The target is a DUF1871 domain-containing protein from Cerasibacillus.

Target sequence: MINKIATDIVKRHIDRWDPFDLLYLGAPDDEYDTEVEMIVKEFSRIQNENDLAEIIQDTFNKMFGTEQFTNEKCQPIALLIWQDILKAKK

Starting binder: GLVAELYSRLEDRPGLLFQFRRDLANAAWDIKEEAAARGETIRDVREEAEDGVREEYEEVAAQ

The predicted pose of the binder on its target:
Amino acid sequence: MINKIATDIVKRHIDRWDPFDLLYLGAPDDEYDTEVEMIVKEFSRIQNENDLAEIIQDTFNKMFGTEQFTNEKCQPIALLIWQDILKAKK
Amino acid sequence: GLVAELYSRLEDRPGLLFQFRRDLANAAWDIKEEAAARGETIRDVREEAEDGVREEYEEVAAQ
Repeated sequence: MINKIATDIVKRHIDRWDPFDLLYLGAPDDEYDTEVEMIVKEFSRIQNENDLAEIIQDTFNKMFGTEQFTNEKCQPIALLIWQDILKAKK
Repeated sequence: GLVAELYSRLEDRPGLLFQFRRDLANAAWDIKEEAAARGETIRDVREEAEDGVREEYEEVAAQ
């Protein structure tokens, strides 16, 4: 139940963020779903938006074989996601 | 669209699809950064991006 809600929130934000413009270029709607699942699996270890930013950074760098994601790049999207997660936990 | 069609061609070969998405994402990133250095966005260079998509596919498909 909570994983479903968290997954929906994370997916909505990650798809809108579209950091490689893959969805813009026409990739399927499930393009980032693996990364979303990996992020949600770490939620029990996340206490704030900075923890979430590190998980997003690590997930995308690992999955795409890059080092381009930094905490600075991931902070804005992490904040938006975390705020919605906190609202959903009410 | 072009990317969806090319993903579909590789759906039977998940290892190549995985490699293609990684190669495509990194190529798109590089194209976006080069465009930004010229004051342009991915929208301004869409044809170049689509050419890059085709090039990445052909490299993967030749394996």

All structures and changes in binding described here are computed predictions rather than measurements.

What happens when the starting binder takes Y7R in helix 1 and R22Q in helix 2?

Result: Predicted binding is about the same, so the starting design remains the running best. Tyr7 lies against the target's Ala27, Pro28 and Glu31 and hydrogen-bonds to Glu31, whereas Arg7 bonds to target Thr34 instead. Gln22 keeps the contact Arg22 makes with target Phe64. The two mutations could be neutral or could offset each other.

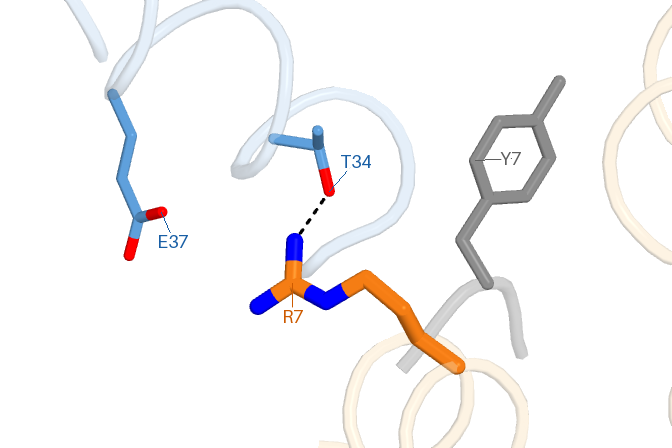
Y7R near target Thr34 and Glu37, with the old binder overlaid on the new pose (old side chain gray, new orange, target residues blue). Only one of the repeated predictions is pictured each time, with dashes for its possible hydrogen bonds; a bond that most other predictions lack is treated as absent in the text.

How does the binder respond to Y7E in helix 1 with A25Y in helix 2?

Result: This variant is expected to be a far weaker binder and is dropped. It cannot be placed reliably on the target, so its contacts are unknown. Ala25 nestles among target Phe20, Leu22 and Phe64, where tyrosine may not fit, and Glu7 may repel target Glu31.

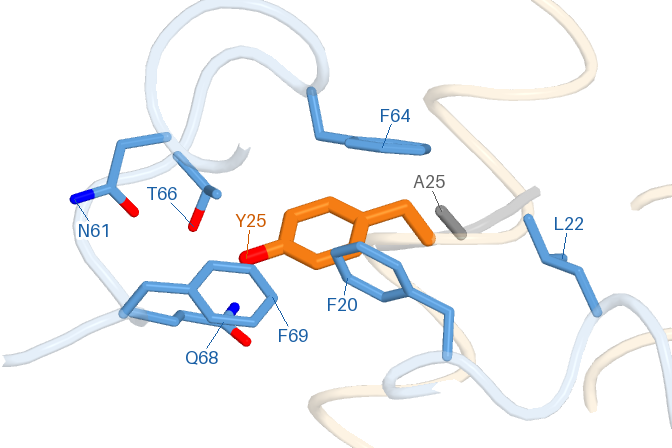
A25Y overlaid on the earlier pose, near target Phe20, Leu22 and Phe64.

What does K32F, in helix 2, do alone?

Result: It is predicted to boost binding greatly and joins the running best. Lys32 forms a salt bridge with target Asp21 and a hydrogen bond to the backbone of target Pro19. Phe32 gives up both, but stays against Asp21 and reaches target Leu25. Covering that leucine plausibly outweighs polar bonds that must compete with water.

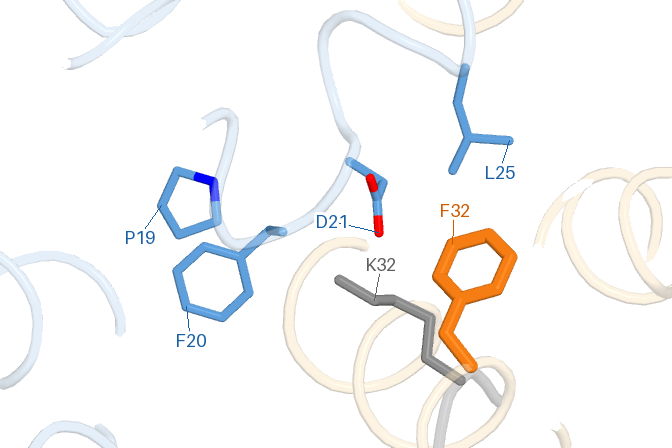
K32F beside target Pro19, Phe20, Asp21 and Leu25.

What follows from pairing R22Q in helix 2 with E58R in helix 3?

Result: Predicted binding is much weaker, and neither mutation is kept. In the running best, Arg22 rests on target Phe64 and Glu58 has no lasting target contact. The variant's placement is uncertain, and the contacts do not explain the loss.

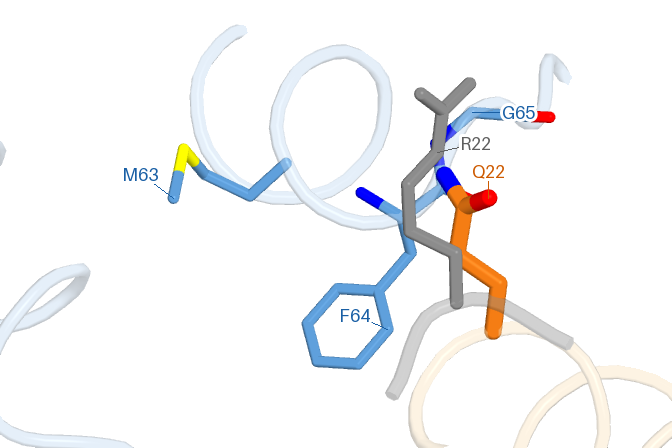
R22Q near target Met63, Phe64 and Gly65.

What if helix 2 receives R22Y and F32K?

Result: The pair is predicted to diminish binding sharply and is discarded. Tyr22 keeps the contact with target Phe64 and adds Gly65. Lys32 recovers its bonds to target Pro19 and Asp21 but leaves Leu25. Since K32F helps so much alone, undoing it is the likely cause.

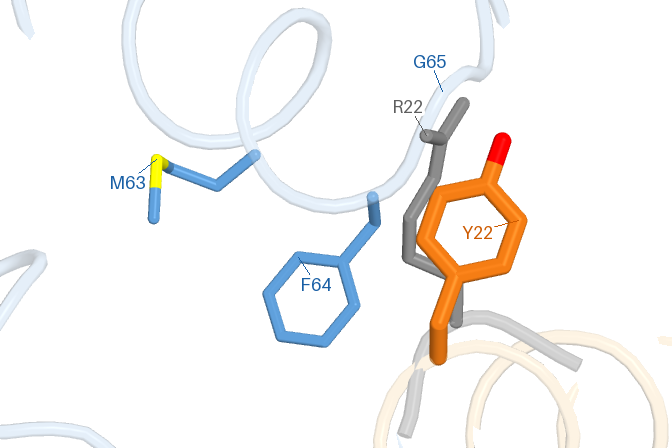
R22Y beside target Met63, Phe64 and Gly65.

How does L2H, at the start of helix 1, affect the design?

Result: A far weaker binder is expected, so Leu2 stays. It only grazes target Leu25 and Gly26, and the histidine variant has no dependable bound arrangement. Such slight contact does not account for so large an effect.

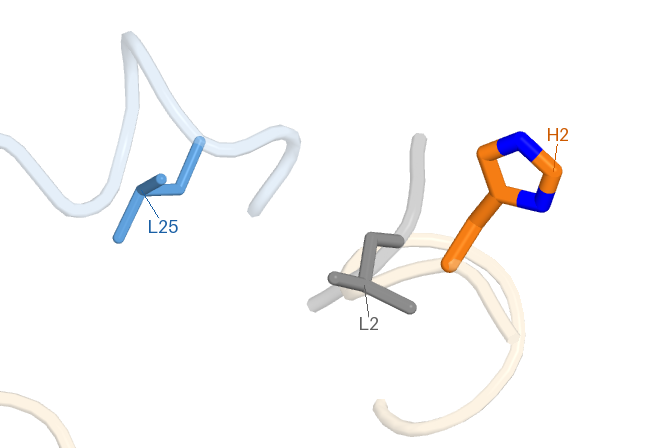
L2H near target Leu25.

What comes of Y7K in helix 1 together with A49E in helix 3?

Result: Predicted binding is far weaker, and the running best stands. The new contacts cannot be modelled with confidence. Lysine removes the ring that meets target Pro28 and Glu31, while glutamate puts a charge where Ala49 brushes the target's nonpolar Leu25. Either could be costly.

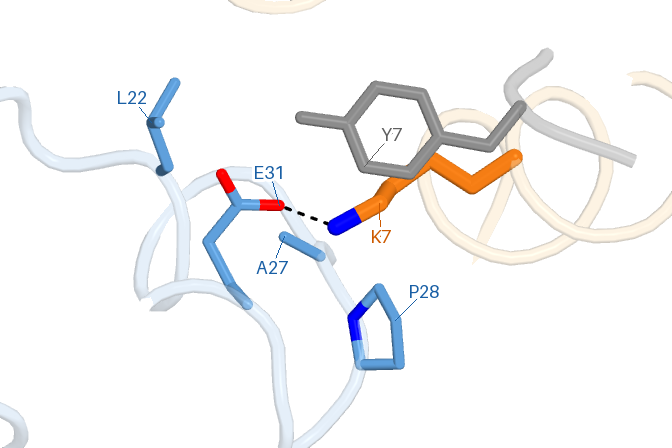
Y7K near target Leu22, Ala27, Pro28 and Glu31.

What about F18I in helix 2 with R46E in helix 3?

Result: These mutations are predicted to diminish binding greatly and are left behind. Phe18 skims target Met63, while Arg46 lies along target Tyr24 and hydrogen-bonds to its backbone. With no trustworthy model of the variant complex, disruption around Tyr24 is only one possible cause.

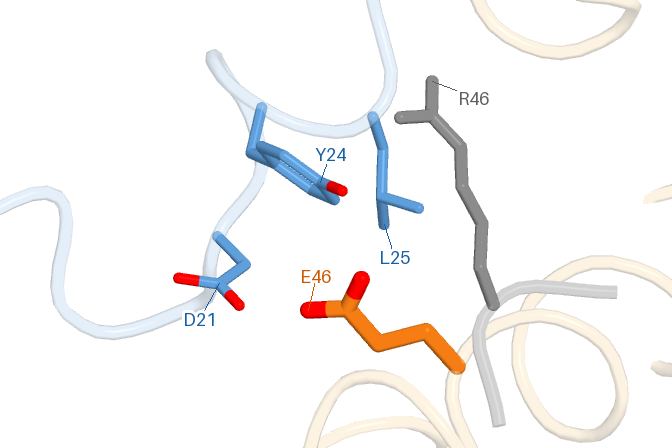
R46E near target Asp21, Tyr24 and Leu25.

How does R22Q fare alongside E59R in helix 3?

Result: The variant is expected to be a stronger binder and becomes the running best. Gln22 retains the contact with target Phe64 and adds a hydrogen bond to the backbone of target Met63. Neither Glu59 nor Arg59 steadily touches the target. The new bond may help, but R22Q has now appeared in three pairings with three different outcomes, so it cannot take sole credit.

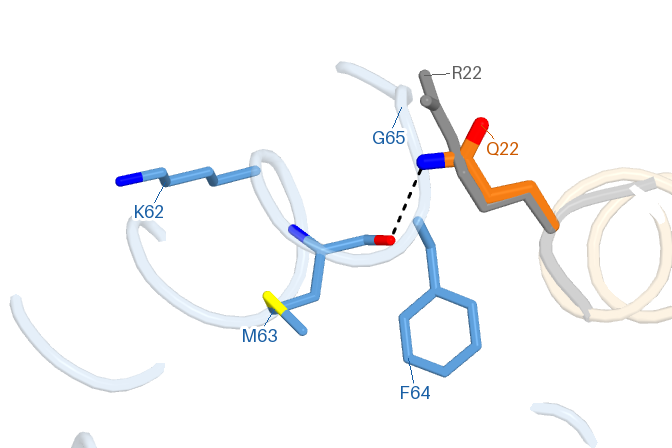
R22Q beside target Lys62, Met63, Phe64 and Gly65.

What does Y7R do by itself in this design?

Result: Predicted binding is much weaker, so Tyr7 is retained. Arg7 forms a salt bridge with target Glu31 but loses the ring's close fit against Pro28 and Glu31. Charge pairing seems a poor substitute here. The earlier, neutral variant with Y7R has a different background and introduces R22Q at the same time, which may mask the cost.

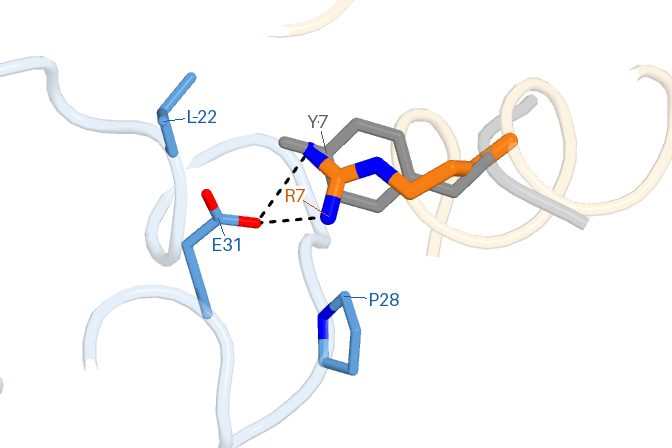
Y7R near target Leu22, Pro28 and Glu31.

What happens with A25R and A28I, both in helix 2?

Result: Together they are predicted to diminish binding steeply, and both are dropped. Unlike Ala25, Arg25 misses target Phe20 and forms salt bridges with target Glu31 and Glu35. Meanwhile, the binder's Arg21 loses its hold on Glu35 and Phe64, suggesting that the arginines compete. Ile28 presses against target Leu22 and Leu25, where Ala28 only brushes Phe20 and Leu25; its share of the outcome is unclear.

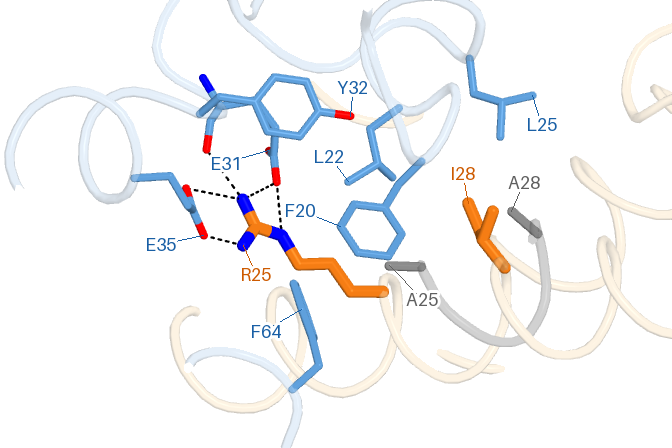
A25R and A28I among target Phe20, Leu22, Leu25, Glu31, Glu35 and Phe64.

What is the effect of A28V alone in helix 2?

Result: Predicted binding is essentially unchanged, and the running best keeps Ala28. Val28 makes fuller contact with target Leu25, as does the binder's Ala49, but the binder's Phe32 loses touch with it. One way of covering the leucine appears to replace another.

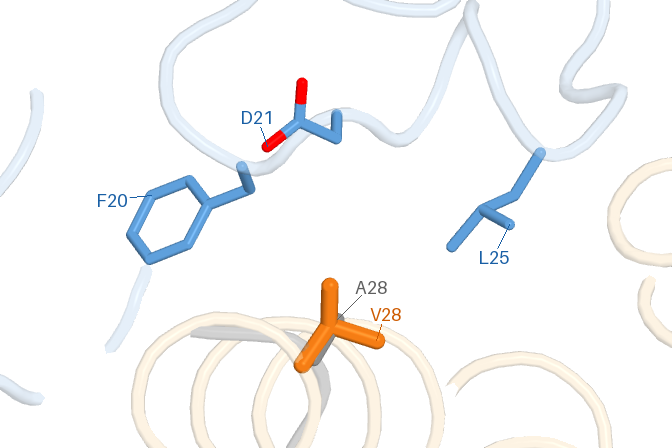
A28V beside target Phe20, Asp21 and Leu25.

And if A28V comes with F32A, one helical turn away?

Result: The combination is predicted to boost binding and becomes the running best. Val28 and Ala49 again meet target Leu25, while Ala32 only skims target Asp21. At target Tyr24, the binder gains a contact from Arg43 and loses a hydrogen bond from Arg46. Because A28V alone is neutral, shrinking position 32 appears to help once valine is present, perhaps because the bulky ring no longer has Leu25 to cover.

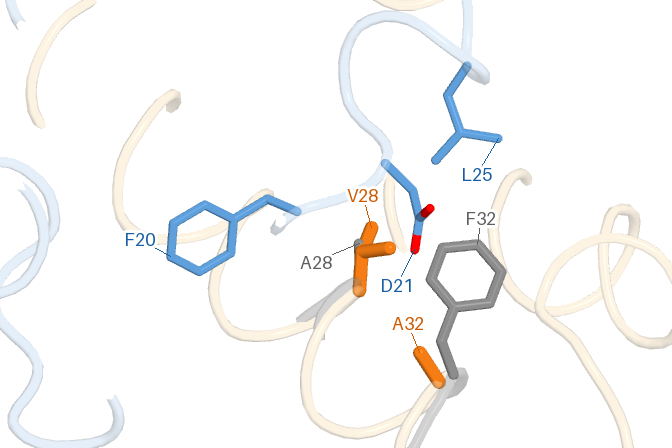
A28V and F32A beside target Phe20, Asp21 and Leu25.

What do Q22W and A25S do in helix 2?

Result: A weaker binder is expected, and neither mutation is carried forward. Trp22 preserves glutamine's contacts with target Met63 and Phe64. Ser25 still meets target Phe20 and Phe64 but loses Leu22. A hydroxyl may suit this nonpolar patch poorly, though tryptophan could also contribute.

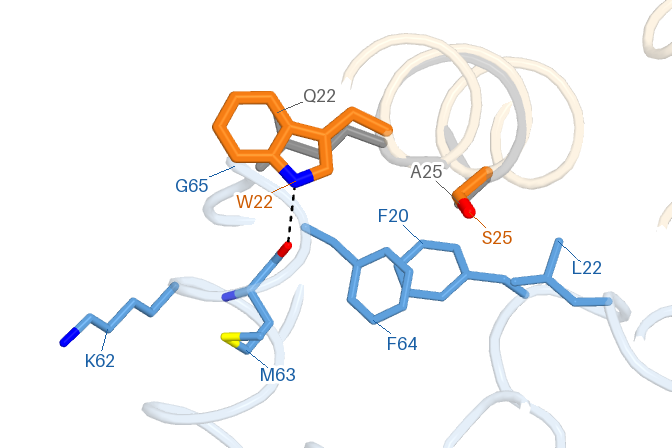
Q22W and A25S near target Phe20, Leu22, Met63 and Phe64.

How do L24H and E33Q, also in helix 2, compare with the running best?

Result: Predicted binding stays about level, so the running best is unchanged. His24 touches target Leu22 as Leu24 does, while Gln33 loses Glu33's salt bridge to target Lys73. Unless the effects cancel, that bridge seems to add little.

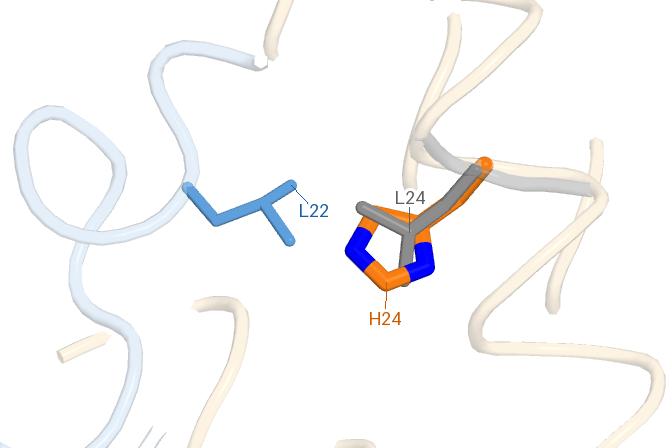
L24H beside target Leu22.

What happens when helix 3 takes R43Q and R46I?

Result: The variant is expected to be a much weaker binder and is set aside. Both arginines lie against target Tyr24; Ile46 maintains contact, but Gln43 does not. The binder's Asn26 and Trp29 gain hydrogen bonds to target Gln68, while its Val3, Ala4 and Ala25 lose interactions with target Leu25, Ala27 and Leu22, respectively. This suggests a looser grip on that target loop.

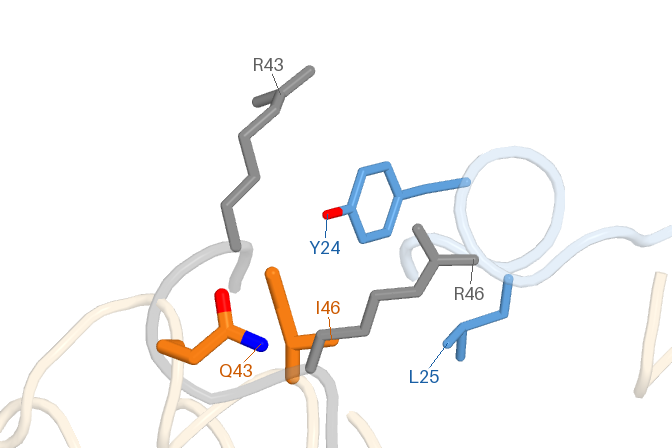
R43Q and R46I near target Tyr24 and Leu25.

The best design overall carries R22Q, A28V, K32A and E59R, and is predicted to bind far more strongly than the starting binder.

Final binder: GLVAELYSRLEDRPGLLFQFRQDLANAVWDIAEEAAARGETIRDVREEAEDGVREEYERVAAQ

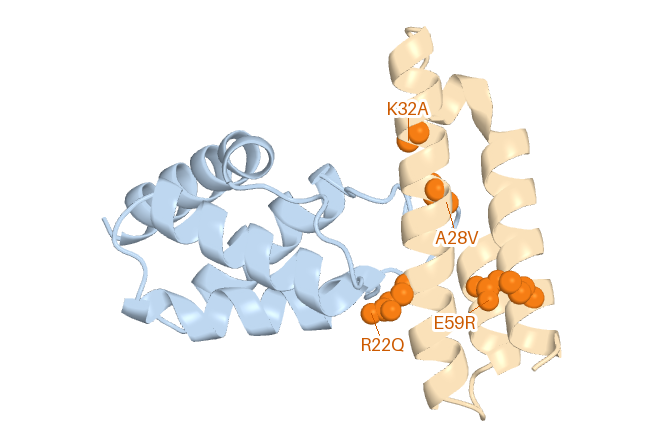
The final complex, with the target pale blue, the binder pale orange and side chains that differ from the start as orange spheres.

The predictions favor a binder that covers the target's loop from Phe20 to Pro28, along with Phe64. In helix 1, that means backbone hydrogen bonds from Val3 and Ala4 to target Leu25 and Gly26, and a tyrosine at position 7 against target Pro28 and Glu31. In helix 2, Arg21 pairs with target Glu31 and Glu35, Gln22 and Asn26 bond to the target backbone at Met63 and Phe64, and small Ala25 and aromatic Trp29 both meet target Phe20. Target Leu25 favors nonpolar cover, best supplied here by Val28 with a small residue at position 32. In helix 3, Ile42, Arg43 and Arg46 rest against target Tyr24.

The predictions disfavor histidine at binder position 2 and, in most variants, a charge at position 7. Larger or polar residues at 25, glutamate at 49 and replacement of the arginines at 43 and 46 also look best avoided, although that evidence comes only from paired mutations.